# Editing a minibinder against a DUF3143 domain-containing protein

The target was a DUF3143 domain-containing protein from an unclassified Pseudanabaena.

Target sequence: MHLPSSDTPLYNHPLPAIESWLQNQGCKQDKNNVSSWYVRRNGWEAEISMDIEEIRVRYINAIAGNKDIQRVFPYSLSRRDIEDAIFTGP

Starting binder sequence: RREKRERLINALEKLIDEIGKEDDDKDALLDLFIEAMKAYMEVPKNGPLLRKNLFSVVEDIISGDESKDDVKRSLEWILHLVKKIKQ

A model of the two together, with the target as the first chain:
Amino acid sequence: MHLPSSDTPLYNHPLPAIESWLQNQGCKQDKNNVSSWYVRRNGWEAEISMDIEEIRVRYINAIAGNKDIQRVFPYSLSRRDIEDAIFTGP
Amino acid sequence: RREKRERLINALEKLIDEIGKEDDDKDALLDLFIEAMKAYMEVPKNGPLLRKNLFSVVEDIISGDESKDDVKRSLEWILHLVKKIKQ
């Protein structure tokens, strides 16, 4: 699917375009929870959750002692800004 | 109140059922969409993602260019998000 320009706010993306974007980033969608995604990169992994007002990222075991880091990004941010924030990692 | 969220859920479920019918009625779909939008506007924690994707469904219904399966998938996603709203 063709994506809007990366300067487009995420809320201006059709939901299938958001799915394609996350798939292209290497994320796997939860079969039982379409708003939940998982990604593993070199040195980190995260759960990405699409909520009604914001996208939430939980970096799993990102802090010593098996503690997570959680971040939230409003859908008003551009896809580029959210992409950079999420996939740079914790 | 929970009634506003339940109105939106009910309206979305009716839309999903109507789009699944073999001989759906575009006027019926638009009436159901209008009800869903009215319910959406009263939900306290709503966001532009949900609103924008509801409008995209209307555009798909009017144009007829999108497959019914893609429209139904979008509605099911929207319903899933609405069910996550806390009161």

None of these binders was made or assayed, so every structure and outcome is a prediction.

## Gly47 to Ala, Asn53 to Phe and Trp77 to Phe

These edits made a far better predicted binder than the start, which had no reliable pose. Binder Phe53, on helix 3, lay against target Pro14, Leu15 and Ile18, and Phe77, on helix 4, against target Leu15, Val34, Ser35 and Met50. In a binder loop, Ala47 met target Ile52. Covering this largely nonpolar surface probably helped, although no edit could be credited alone. All three were carried into the running best.

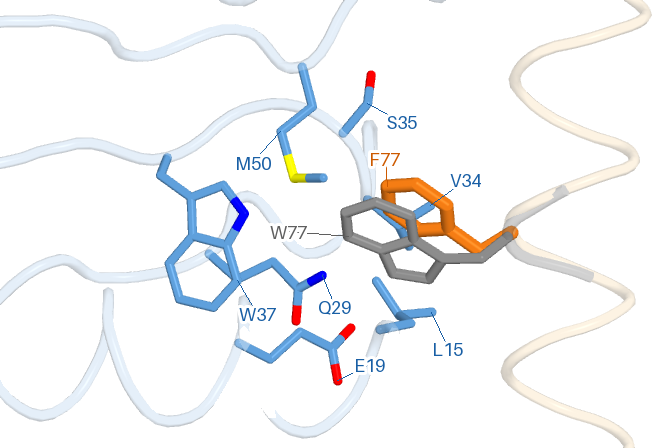
Trp77 to Phe near target Leu15, Val34, Ser35 and Met50, with the old side chain gray, the new orange and target residues blue. Each close-up shows one of several predicted models, with close polar atoms joined by dashes; only those that persist from model to model count as bonds in the text.

## Pro48 to Lys and His80 to Lys

With both lysines, the design was a far poorer predicted binder and could not be placed reliably on the target. In the running best, Pro48 on helix 3 rested on target Tyr11, while His80 on helix 4 hydrogen-bonded to target Asn33 and Ser35 and touched Val34. Flexible, charged chains may have substituted badly for one or both compact rings.

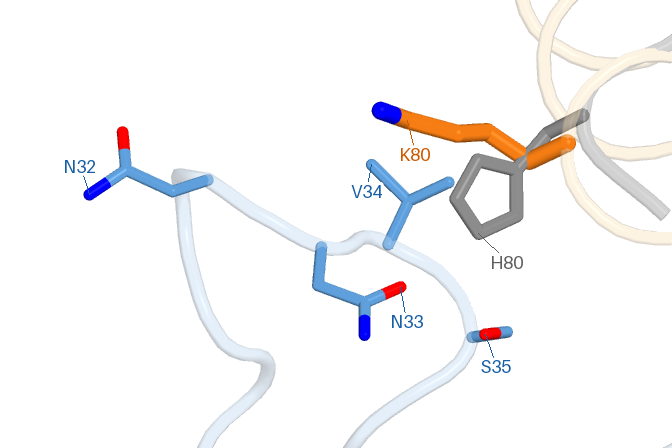
His80 to Lys beside target Asn33, Val34 and Ser35.

## Ser56 to His, His80 to Lys and Leu81 to Phe

This combination gave a much poorer predicted binder, with no dependable pose. Binder Ser56, on helix 3, had only grazed target Pro14, and Leu81, on helix 4, had brushed target Ser35, Met50 and Ile52. Larger side chains could have crowded these sites, and replacing the hydrogen-bonding His80 offered another explanation.

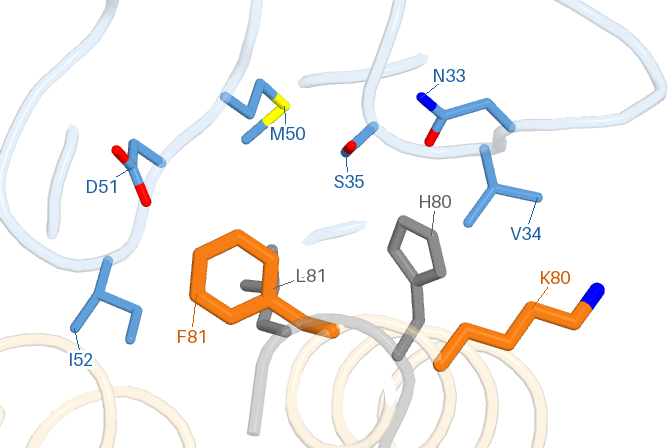
Leu81 to Phe and His80 to Lys near target Asn33, Ser35, Met50 and Ile52.

## Pro44 to Met, Pro48 to Lys and His80 to Lys

The result was a far poorer predicted binder than the running best, and its placement was uncertain. Pro44, in a binder loop, had made no consistent target contact. Methionine there evidently could not offset the lysine pair, which replaced the partners of target Tyr11 and Asn33.

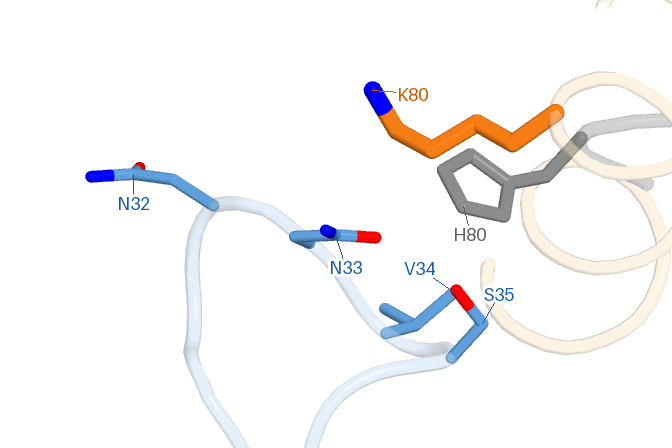
His80 to Lys with target Asn32, Asn33, Val34 and Ser35.

## Leu75 to Ile and His80 to Lys

These helix 4 edits produced a much poorer predicted binder without a settled pose. Binder Leu75 had no lasting target contact, so suspicion fell again on losing histidine's hydrogen bonds to target Asn33 and Ser35. His80 to Lys was not tested alone, however, and the beta-branched isoleucine might have disturbed the helix.

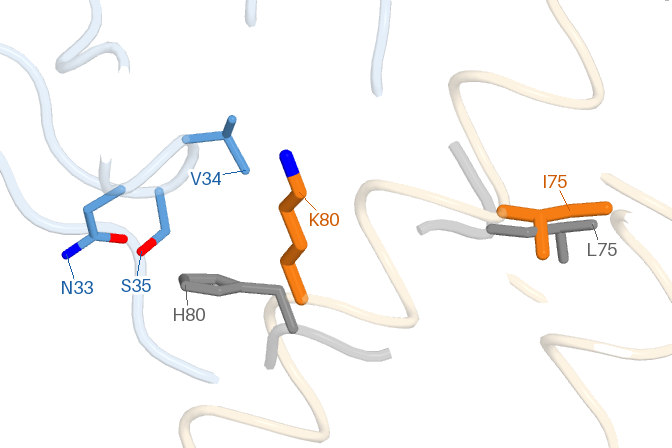
His80 to Lys and Leu75 to Ile, shown with target Asn33, Val34 and Ser35.

## Ser56 to His and Leu81 to Phe

This pair also made a far poorer predicted binder. No reliable pose emerged even with binder His80 intact. The original side chains had touched target Pro14 and the Met50 region only lightly, but light contact need not mean spare room, and at least one new ring may not have fitted.

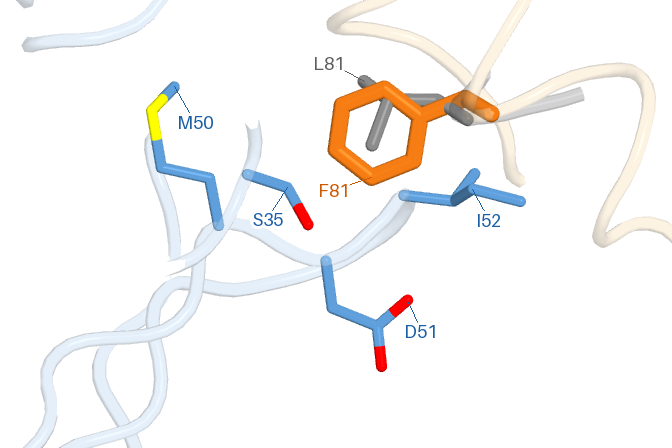
Leu81 to Phe near target Ser35, Met50, Asp51 and Ile52.

## Phe53 to Leu and Arg73 to Thr

A much poorer predicted binder followed, with no clear position on the target. Leucine offered less surface than phenylalanine for covering target Pro14, Leu15 and Ile18. Short, neutral threonine could not reproduce the salt bridge from binder Arg73, on helix 4, to target Glu19. Either loss could have been responsible.

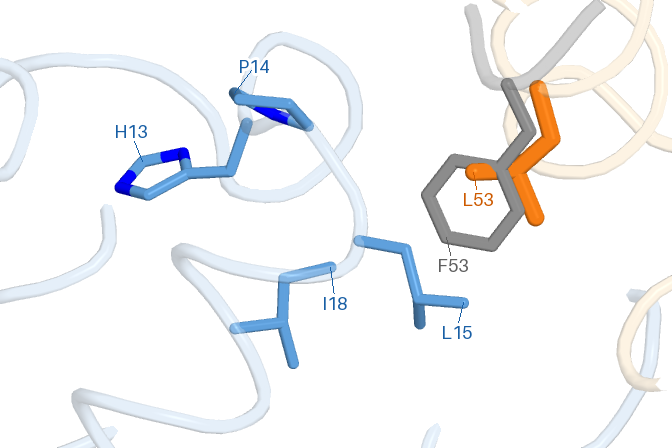
Phe53 to Leu beside target Pro14, Leu15 and Ile18.

## Lys45 to Gly and Lys52 to Asn

The design was a comparable predicted binder, and the running best stood. Glycine at binder loop position 45 kept little of lysine's contact with target Glu53. On helix 3, Lys52 had lain along target Tyr11 through Pro14, whereas Asn52 hydrogen-bonded to target Asn12 and the Tyr11 backbone. Binder Phe53 also reached target Met50, and binder Lys84 formed a salt bridge with target Asp51. Gains and losses apparently balanced.

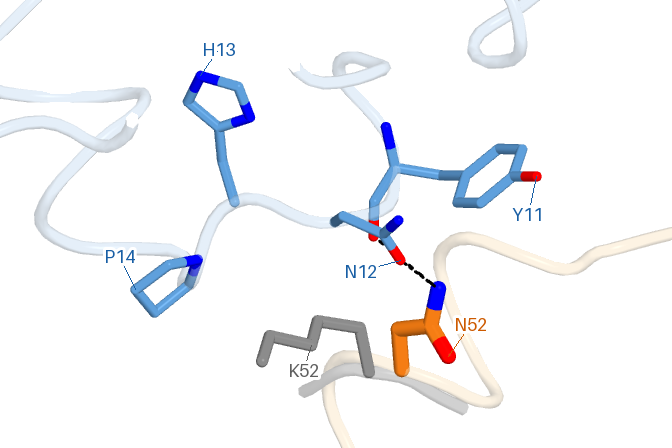
Lys52 to Asn alongside target Tyr11, Asn12, His13 and Pro14.

## Leu49 to Phe and Phe77 to Tyr

Together these gave a far poorer predicted binder that lacked a trustworthy pose. Binder Leu49, on helix 3, had contacted target Tyr75, where phenylalanine may have been too bulky. Tyrosine at binder position 77 added a hydroxyl that could have been costly to bury near target Leu15, Val34 and Met50.

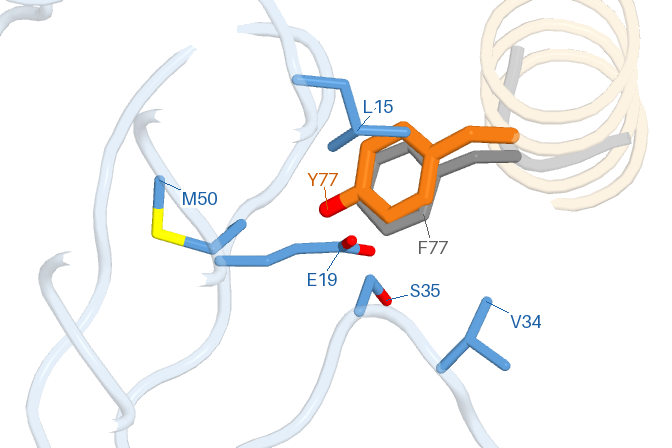
Phe77 to Tyr among target Leu15, Val34, Ser35 and Met50.

## Tyr40 to Phe and Pro44 to Met

This design was a far better predicted binder and became the running best. Unlike proline, binder Met44 reached target Ile52, a suitable partner for a long nonpolar chain. Binder Asn46 replaced Lys45 against target Glu53, while binder Ala47 left target Ile52 and binder Lys84 lost a hydrogen bond to target Ser35. Position 40, on helix 2, made no stable target contact with either ring, but removing its hydroxyl might have helped the binder's own packing. Neither edit was isolated.

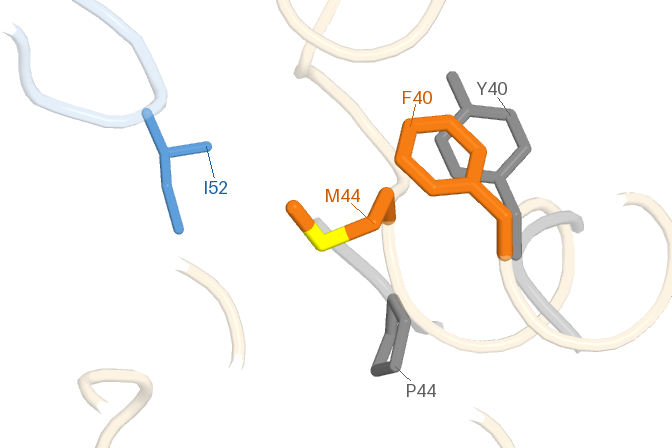
Pro44 to Met and Tyr40 to Phe with target Ile52, the old binder overlaid on the new pose.

## Phe53 to Lys, Asp70 to Tyr and Arg73 to Gln

Against the new running best, this was a much poorer predicted binder, its pose unresolved. Lysine put a charge where binder Phe53 had covered target Pro14, Leu15, Ile18 and Met50, and glutamine removed the charge paired with target Glu19. Tyrosine added bulk on helix 4, where Asp70 had touched target Pro16. Each plausibly contributed.

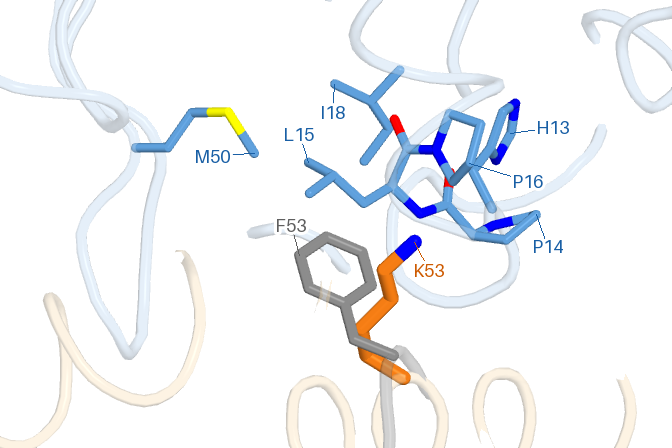
Phe53 to Lys near target Pro14, Leu15, Ile18 and Met50, overlaid on the earlier design's pose.

## Phe53 to Trp, Arg73 to Met and Leu81 to Asp

These edits yielded a far poorer predicted binder with no convincing placement. Tryptophan may have overfilled the site by target Leu15, methionine could not form the salt bridge to target Glu19, and aspartate brought a charge where binder Leu81 had met nonpolar target Ile52. Binder positions 53 and 73 had always changed together, so their effects remained entangled.

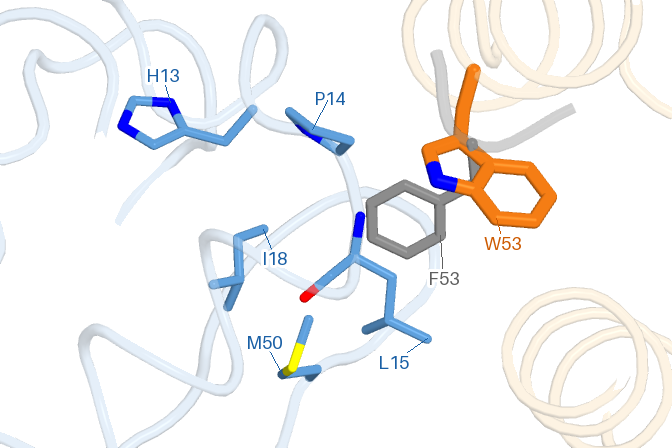
Phe53 to Trp near target Pro14, Leu15, Ile18 and Met50, overlaid on the earlier design's pose.

## Asn10 to Asp and Pro48 to Lys

Predicted binding was essentially unchanged, and neither edit was kept. Binder position 10, on helix 1, had no persistent target contact before or after. Lys48 lay against target Tyr11 as proline had, presumably through its hydrocarbon stem, while binder Asn46 left target Glu53. This tolerance pointed further toward His80 to Lys as the problem in the earlier lysine pair.

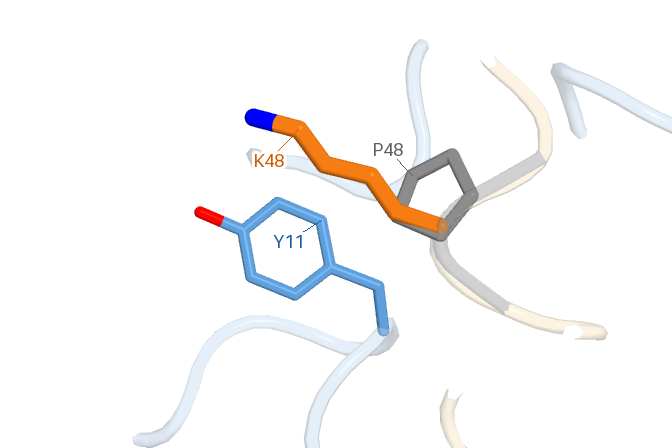
Pro48 to Lys beside target Tyr11.

## Leu50 to His and Ser74 to Thr

The pair made a much poorer predicted binder. On helix 3, His50 pressed against target Ile52, which leucine had only skimmed, and on helix 4, Thr74 retained serine's contact with target Leu15. Binder His80 lost its hydrogen bond to target Ser35, and binder Leu81 parted from target Ile52. A polar ring against isoleucine, or threonine's extra methyl, may have unsettled the neighboring packing.

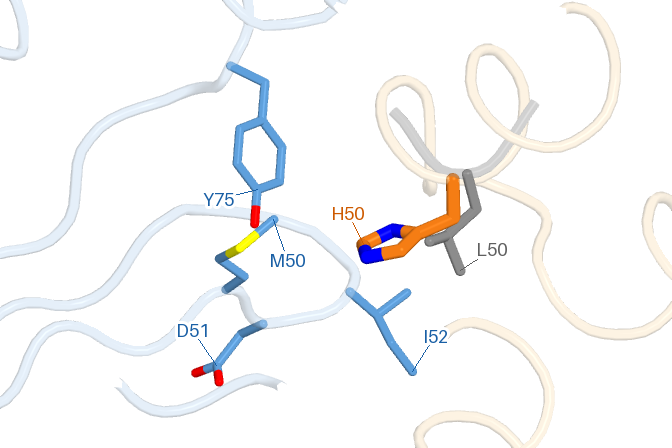
Leu50 to His near target Met50, Ile52 and Tyr75.

## Lys52 to Leu, His80 to Phe and Ile85 to Met

A far poorer predicted binder resulted, in a shifted pose. Binder Leu52 touched target Tyr11 but not Asn12 or His13, which lysine had also reached. Phe80 covered target Asn33, Val34 and Ser35 without histidine's hydrogen bonds, and the binder's loop residue 85 stayed on target Ile52. Binder Leu49 moved from target Tyr75 to Ile52, binder Arg51 gained target Tyr11 and Asn12, and binder Phe53 lost target Pro14. Nonpolar replacements may have suited the target's polar loops badly.

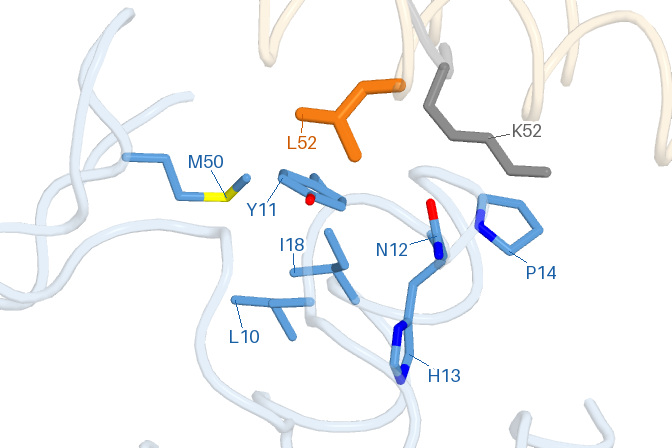
Lys52 to Leu near target Tyr11, Asn12, His13 and Pro14.

## Arg1 to Ser and Pro48 to Lys

This design was a better predicted binder, and both edits were kept. The binder's first residue made no steady contact in either form, and Lys48 preserved the contact with target Tyr11. Binder Leu49 and Leu50 gained packing against target Ile18 and Ile52 respectively, while binder Asn46 left target Glu53 and binder Lys52 left target Tyr11. The added nonpolar packing may have helped, but Pro48 to Lys had brought no gain alongside Asn10 to Asp, and the edited residues' own contacts did not explain the improvement.

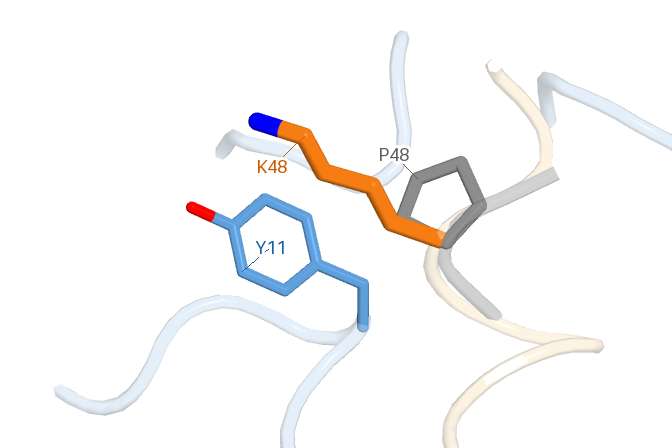
Pro48 to Lys with target Tyr11.

## The final design and what the target favored

The last design was the best overall, a far better predicted binder than the start, with a confidently modelled interface. It carried Arg1 to Ser, Tyr40 to Phe, Pro44 to Met, Gly47 to Ala, Pro48 to Lys, Asn53 to Phe and Trp77 to Phe.

Final binder sequence: SREKRERLINALEKLIDEIGKEDDDKDALLDLFIEAMKAFMEVMKNAKLLRKFLFSVVEDIISGDESKDDVKRSLEFILHLVKKIKQ

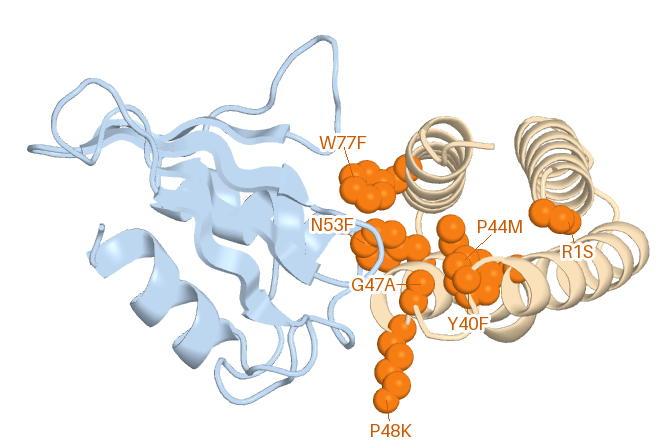
The final complex, with the target pale blue, the binder pale orange and side chains differing from the start as orange spheres.

The predictions favored a nonpolar center, with binder Phe53 and Phe77 sharing target Leu15 and covering its neighbors Pro14, Ile18, Val34 and Met50. Nonpolar binder Met44, Leu50, Leu81 and Ile85 gathered around target Ile52, and binder Leu49 met target Tyr11, Ile18 and Tyr75. The favored polar partners were binder Arg73, salt-bridged to target Glu19, and binder His80 and Lys84, hydrogen-bonded to target Asn33. Along the target's Tyr11 loop, binder position 48 accepted proline or lysine, and position 52 lysine or asparagine.

The predictions disfavored designs that replaced binder His80 or Arg73, altered either central phenylalanine, put rings at binder positions 49, 50, 56 or 81, or brought charge into the nonpolar center. Because these edits came in combinations, each individual warning remained an inference.